# Minibinder mutations against a Nitrososphaerota Mov34/MPN/PAD-1 family protein

The target was a Mov34/MPN/PAD-1 family protein from Nitrososphaerota.

Target sequence: MDDWQSNRRIVLPKSIAIKKHHLDTLVKHAKSTFPDESCALLFGKDEDDQVKISEVFLVENSQKSQTQFSISNEDLIRGYRDAESAGLDVVGIFHSHPHSEAAPSAMDKRFMEVNPVVWVIFSNKSGQFKAYVLENEAVPLTIKIV

Starting binder sequence: EDLADALRALSERQLVHLLAMMVAQLEALGVSPEVRERIYQAAEEVKNSPDKREALREAIKLVVRFEAEIEEERRQ

The predicted pose of the binder on its target:
Amino acid sequence: MDDWQSNRRIVLPKSIAIKKHHLDTLVKHAKSTFPDESCALLFGKDEDDQVKISEVFLVENSQKSQTQFSISNEDLIRGYRDAESAGLDVVGIFHSHPHSEAAPSAMDKRFMEVNPVVWVIFSNKSGQFKAYVLENEAVPLTIKIV
Amino acid sequence: EDLADALRALSERQLVHLLAMMVAQLEALGVSPEVRERIYQAAEEVKNSPDKREALREAIKLVVRFEAEIEEERRQ
């Protein structure tokens, strides 16, 4: 299982960098999708100590659920293609928790184990963003607004 | 645009990450042991393939078919 995932990080990042404008876009997306979970892909570059997010790619939650999200295969494929065309990588996943804190659920942690991207979570309840990356468990990252 | 055309532009690294995300979501839907084994077999075929990009594209197509089958079963 781990062999085809050999693109795992050698050095875990300590922070993400993201512009205020992109955070505002994600909040608007989370509010307009409420009470369902919202989601987005995060495009950027992975630079050892920091993941720099330079674009957000808004998608619909195909689950239409308050407690789960998924991204359609069509939107996933379109997202990866658009990132490649822009000279960027898909470096992160965003989703929102309408009714709970910005902490990863058990389901979120399973996704993190398989996919070595940064996870950014927004809570409609608290209004806070948190960011995480996988190690043996979810490790919080500093969010640097640039 | 059909699936083959959409995947053609992706680099090997992009295809690996896309497949990982799709597998994670497929497993969240609740896959049978048989489907899980076939996913593992597809991953082994990628590892052993002389044409990694083509093997990854085929694996992605397989996951798309499994997801469609699971969604159809849930409607019935």

Every structure and binding outcome described here was computed, not measured.

## E1V, M22Y, L29S and E67Y

The first design, with binder mutations E1V, M22Y, L29S and E67Y, was predicted to bind more weakly than the start. Both tyrosines made hydrogen bonds around the target's Ser70, Ile71 and Asn73. However, Val1 gave up a salt bridge to target Arg81, and binder Leu7 and Leu18 lost their packing against target Ile77, which may have outweighed the gains.

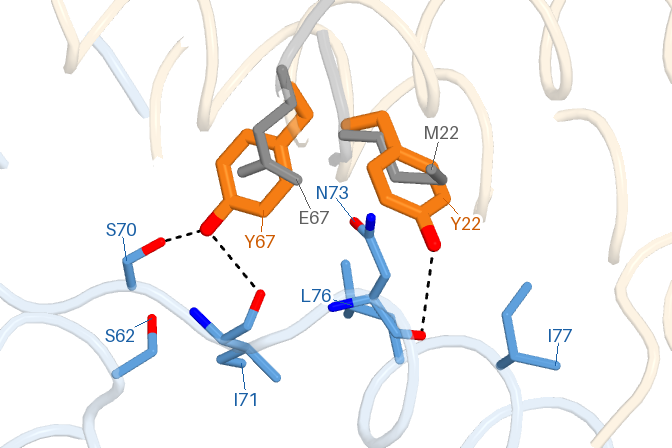
E67Y and M22Y near target Ser70, Ile71 and Asn73, with old side chains in gray, new ones in orange and target residues in blue. Throughout, dashed lines are the polar contacts of just the one model drawn; the text counts only contacts that most of the models share.

## L18I, M22Q, A24L and Q25K

Together, L18I, M22Q, A24L and Q25K were predicted to be neutral, so the start remained the running best. In the binder's second helix, Ile18 kept leucine's contacts, while Gln22 and Lys25 hydrogen-bonded to target Asn73. Leu24 exchanged target Val114 for Arg110, and Lys25 lacked glutamine's packing on target Ser70 and Phe111. Gains and losses may have cancelled.

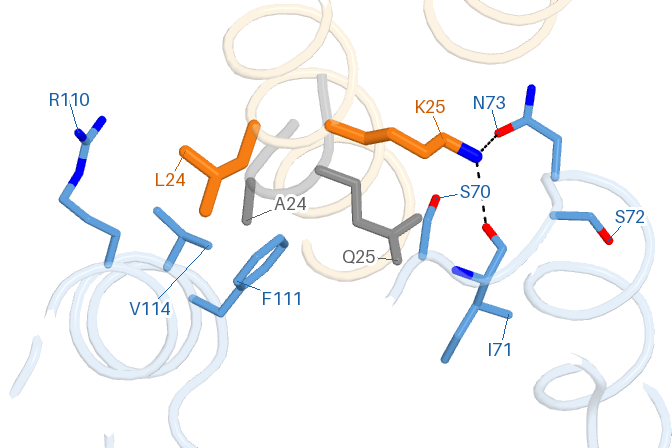
Q25K and A24L with target Ile71, Asn73, Arg110 and Phe111.

## M21L

M21L alone was expected to enhance affinity and became the running best. Midway along the second helix, methionine had packed against the target's Leu76, Ile93 and Asn115. Leucine retained these and added target Tyr80. Its branched, less flexible side chain probably suited this largely hydrophobic patch better.

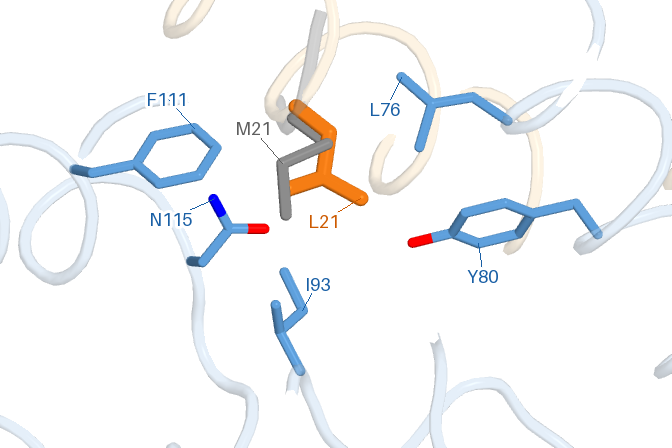
M21L among target Leu76, Tyr80, Ile93 and Asn115.

## E1W, L21N, M22T and Q25L

Predicted binding fell sharply with E1W, L21N, M22T and Q25L, and the design was dropped. No reliable bound arrangement emerged, so the new contacts were unknown. Plausibly, Asn21 was too polar for leucine's patch, and Leu25 could not replace glutamine's hydrogen bond to the backbone of target Ile71.

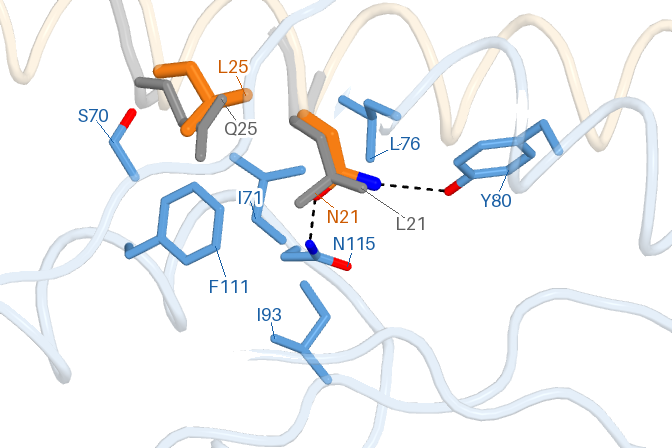
Q25L and L21N with target Ile71, Leu76, Tyr80 and Phe111.

## A24L and L29Y

The pair A24L and L29Y was predicted to diminish binding and was not kept. Both larger side chains added packing: Leu24 on target Val114 as well as Phe111, and Tyr29 on target Gln63. Farther away, binder Arg13 lost its salt bridge to target Asp89, and binder Leu7 left target Ile77. Bulk at one end of the helix may have shifted the other.

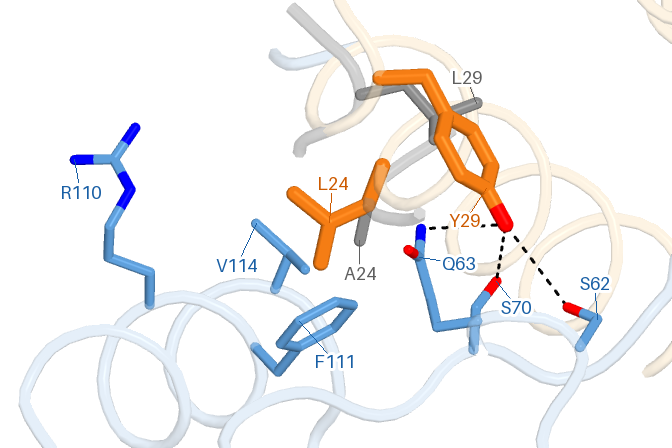
L29Y and A24L near target Gln63, Phe111 and Val114.

## L3P, L18M, E27V and K47V

A design carrying L3P, L18M, E27V and K47V was predicted to bind worse than the running best. Met18 preserved leucine's contacts, and neither valine engaged the target much. Pro3 lost most of leucine's packing on target Ile77 and could have disturbed the first helix, making it a plausible but unproven cause.

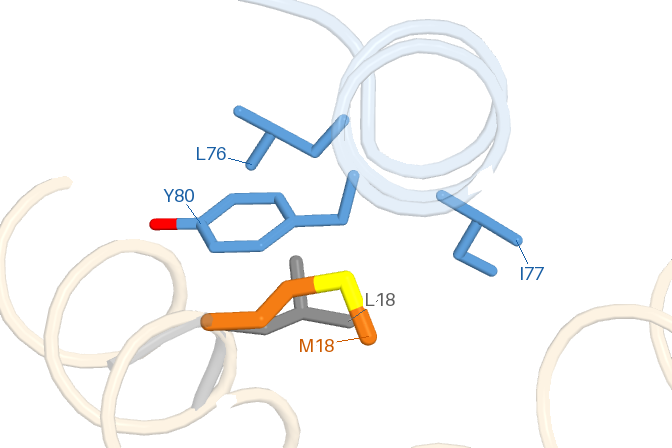
L18M against target Leu76, Ile77 and Tyr80.

## A9I, L18M, L19F and E27M

Predicted affinity was essentially unchanged by A9I, L18M, L19F and E27M, and none was carried forward. Met18 and Phe19 kept their predecessors' partners, the latter being target Trp4, while Met27 made no lasting contact. Ile9 gained packing on target Arg81 and Glu84, perhaps offset by the loss of binder Arg13's salt bridge to target Asp89.

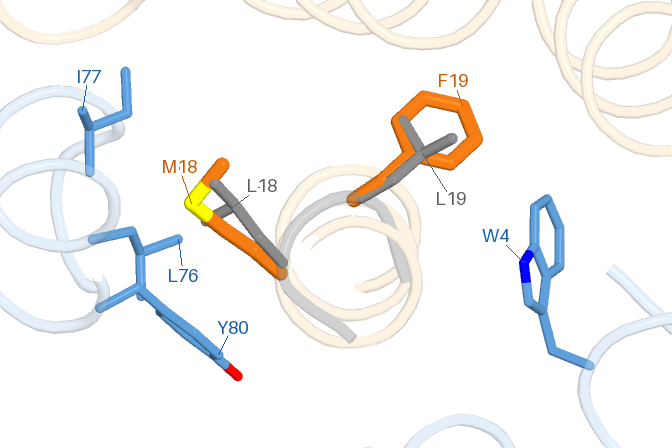
L18M and L19F with target Trp4, Leu76, Ile77 and Tyr80.

## K47R

On its own, K47R was predicted to be neutral and was not adopted. Lysine, in the third helix, had only grazed target Met1, whereas arginine formed a salt bridge with target Asp3. A charge pair at the edge of an interface competes with water, which may explain the lack of benefit.

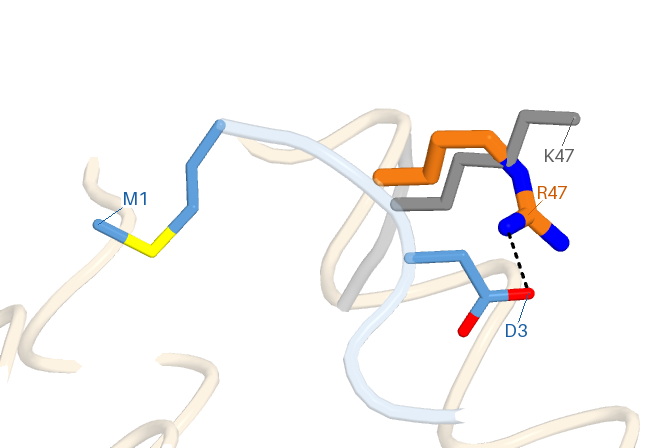
K47R near target Met1 and Asp3.

## A6D and L18E

Combining A6D with L18E was expected to reduce affinity, leaving the running best unchanged. Asp6 gained a salt bridge to target Arg81. Glu18 hydrogen-bonded to the backbone of target Ile77 but lost leucine's packing on target Leu76. Placing a charge on this hydrophobic surface probably cost more than the new bonds returned.

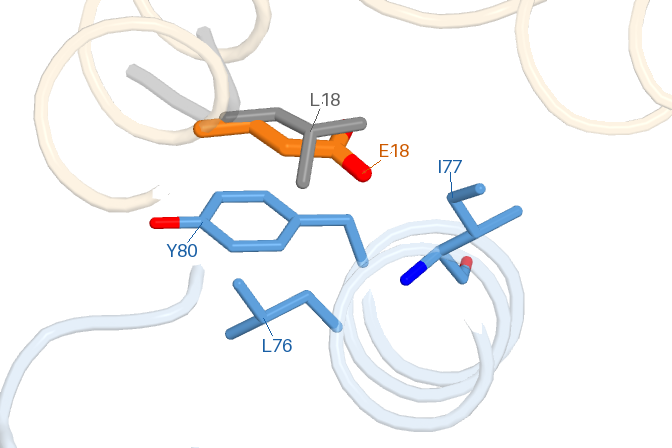
L18E beside target Leu76, Ile77 and Tyr80.

## L18I and M22Q

With L18I and M22Q, the binder was predicted to bind more tightly, and this design became the running best. Ile18 still covered target Leu76, Ile77 and Tyr80. Gln22 replaced methionine's packing on target Asn73 with a hydrogen bond, a natural match between two amides. Binder Ala20 and Ala28 also gained contacts with target Val114 and Met107, respectively.

Both mutations had appeared in an earlier design that was predicted to be neutral. That one also carried A24L and Q25K and lacked Leu21, so context evidently mattered.

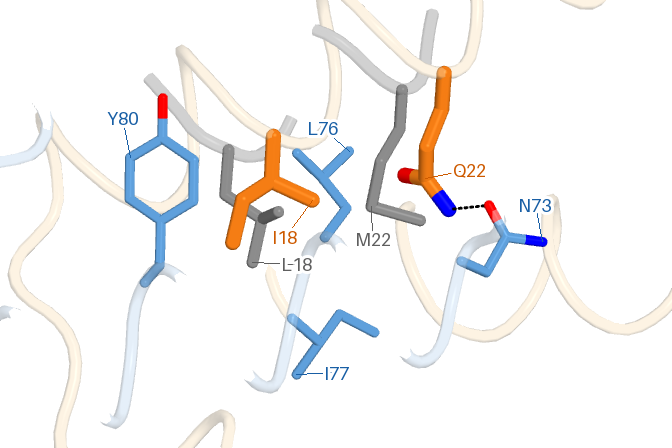
L18I and M22Q with target Asn73, Leu76, Ile77 and Tyr80.

## E1A and A24D

E1A with A24D was predicted to be strongly deleterious and was discarded. Ala1 could not keep glutamate's salt bridge to target Arg81. Asp24 pressed a carboxylate against target Phe111 and Val114, hydrophobic residues that offer little compensation for its lost water, and binder Ala28 lost contact with that phenylalanine. Either mutation could have been responsible.

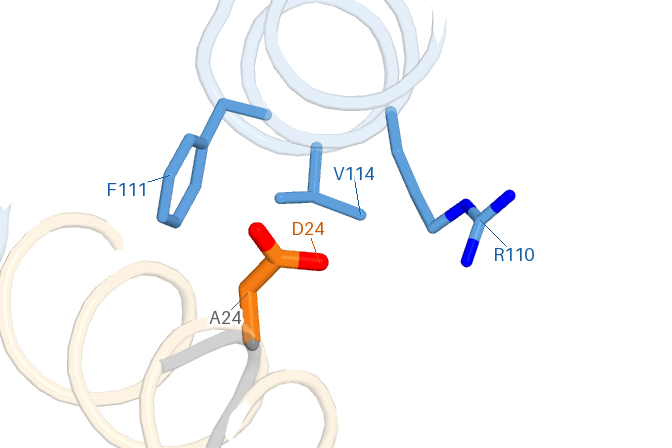
A24D near target Arg110, Phe111 and Val114.

## V16R

The single mutation V16R left predicted binding about the same and did not replace the running best. Valine had made no lasting contact, and arginine only brushed target Asn7, suggesting that this second-helix position was peripheral.

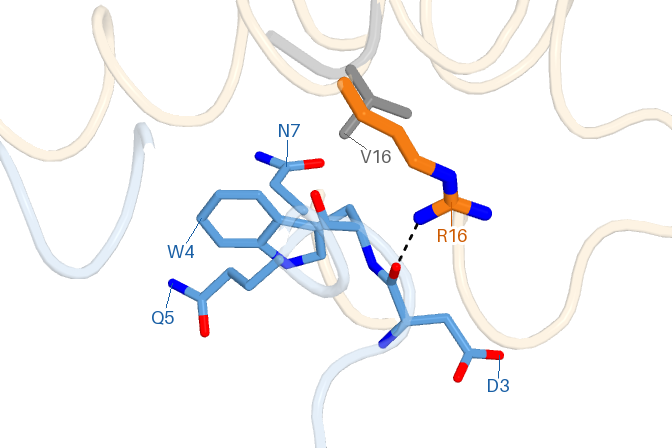
V16R near target Asp3, Trp4 and Asn7.

## A6M, A9P, V16R and K47R

The combination of A6M, A9P, V16R and K47R was predicted to boost binding, and all were carried forward in the new running best. In the first helix, alanine had touched target Arg81, and Met6 extended that packing to target Ile77 and Arg78. Arg47 formed a salt bridge with target Asp2 and packed on Asp3, while Pro9 and Arg16 made only glancing contacts.

Each arginine had been predicted to be neutral alone, which pointed toward Met6, the loop's Pro9 or a joint effect. No design separated these possibilities.

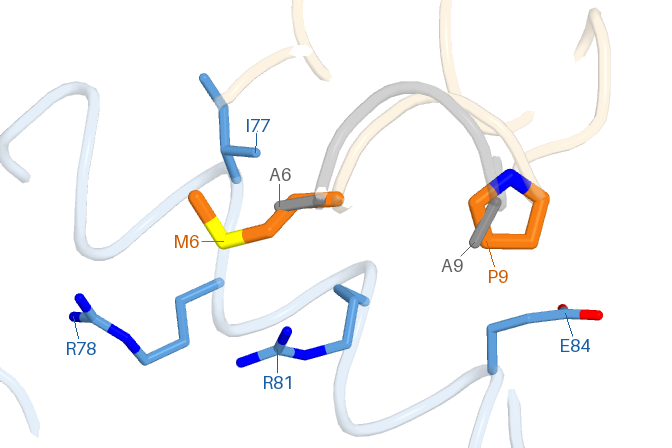
A6M and A9P near target Ile77, Arg78, Arg81 and Glu84.

## D5E and A20N

No clear change in affinity was predicted for D5E and A20N, so the running best stood. Binder position 5 made no lasting contact with either side chain. Asn20 gained a hydrogen bond to the backbone of target Val114 but lost alanine's packing on target Trp4, apparently an even trade.

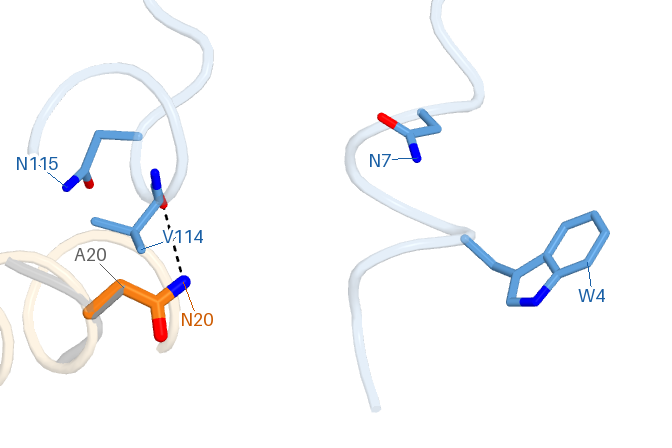
A20N with target Trp4, Val114 and Asn115.

## E1R, L21K, R47F and E67L

The design with E1R, L21K, R47F and E67L was predicted to bind far worse and was rejected. It had no trustworthy placement on the target, so any explanation rested on the old contacts. Glu1 had paired with target Arg78 and Arg81, which would likely repel arginine, and Lys21 put a charge where leucine had met target Leu76. Phe47 and Leu67 could not maintain the salt bridge to target Asp2 and the hydrogen bond to target Asn73, respectively.

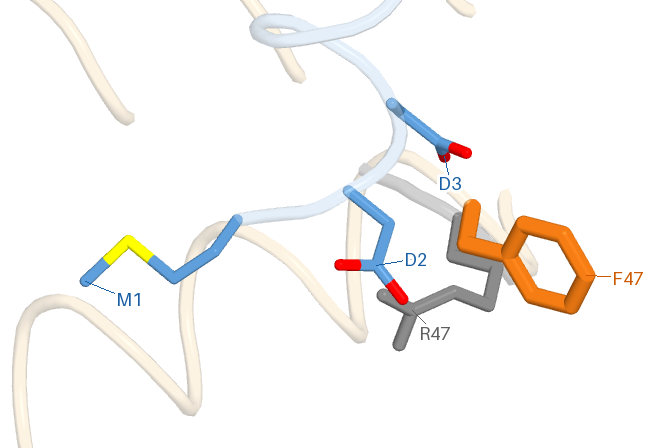
R47F laid onto the earlier design's pose, near target Met1, Asp2 and Asp3.

## L3F and R13V

L3F and R13V were predicted to bind about as well as the running best and were not kept. Phe3 retained leucine's packing on target Ile77 and added target Glu74, while Val13 gave up the salt bridge to target Asp89. Either the effects balanced or that bridge contributed little.

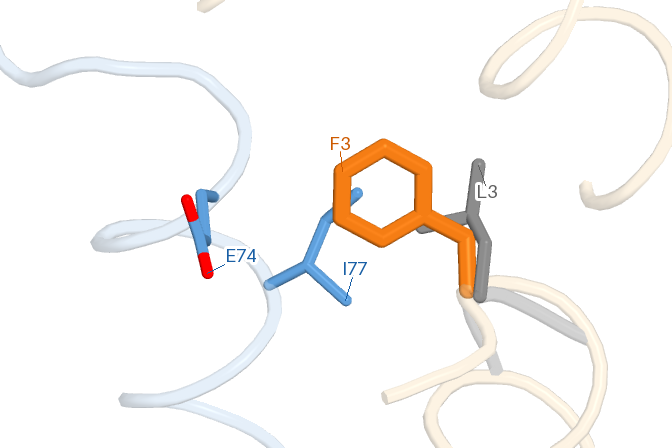
L3F against target Glu74 and Ile77.

## The final design and what the predictions favored

The best design overall carried A6M, A9P, V16R, L18I, M21L, M22Q and K47R. It was predicted to bind far better than the start, with a confidently modelled interface.

Final binder sequence: EDLADMLRPLSERQLRHILALQVAQLEALGVSPEVRERIYQAAEEVRNSPDKREALREAIKLVVRFEAEIEEERRQ

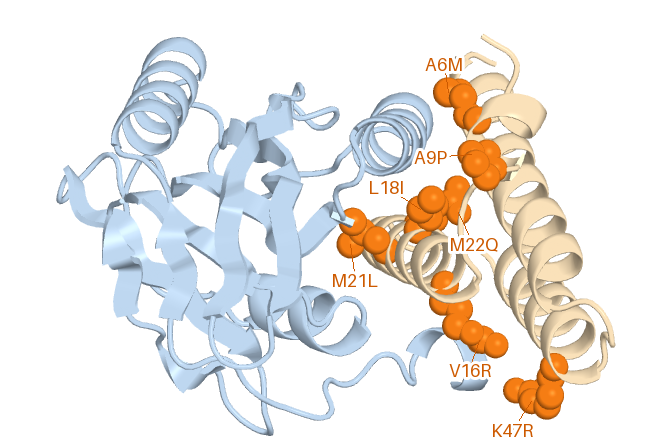
The whole final complex, with the target in pale blue, the binder in pale orange and side chains that differ from the start as orange spheres.

The predictions favored hydrophobic side chains over the target's Leu76, Ile77 and Tyr80. Binder Ile18 and Leu21 sat at the center, with Leu3, Met6, Leu7 and Leu10 extending the cover. Leucine's advantage over methionine at position 21 was the only gain traced to a single mutation. Binder Leu19, Ala20, Val23 and Ala43 packed around target Trp4, and Ala24 and Ala28 lay against target Phe111.

Polar partners were favored along target Ser70 to Asn73, where binder Gln22, Gln25 and Glu67 supplied hydrogen bonds. Binder Glu1 complemented target Arg78 and Arg81. Every design that replaced it was predicted to bind worse, though all carried other mutations. The salt bridges from binder Arg13 and Arg47 appeared less decisive.

The predictions argued against polar or charged residues at binder positions 18, 21 and 24, and gave no support to enlarging position 24, although these lessons came from combined mutations. Added contacts alone often failed to improve predicted binding, so the favored approach was to refine the fit while preserving the hydrophobic center and its polar border.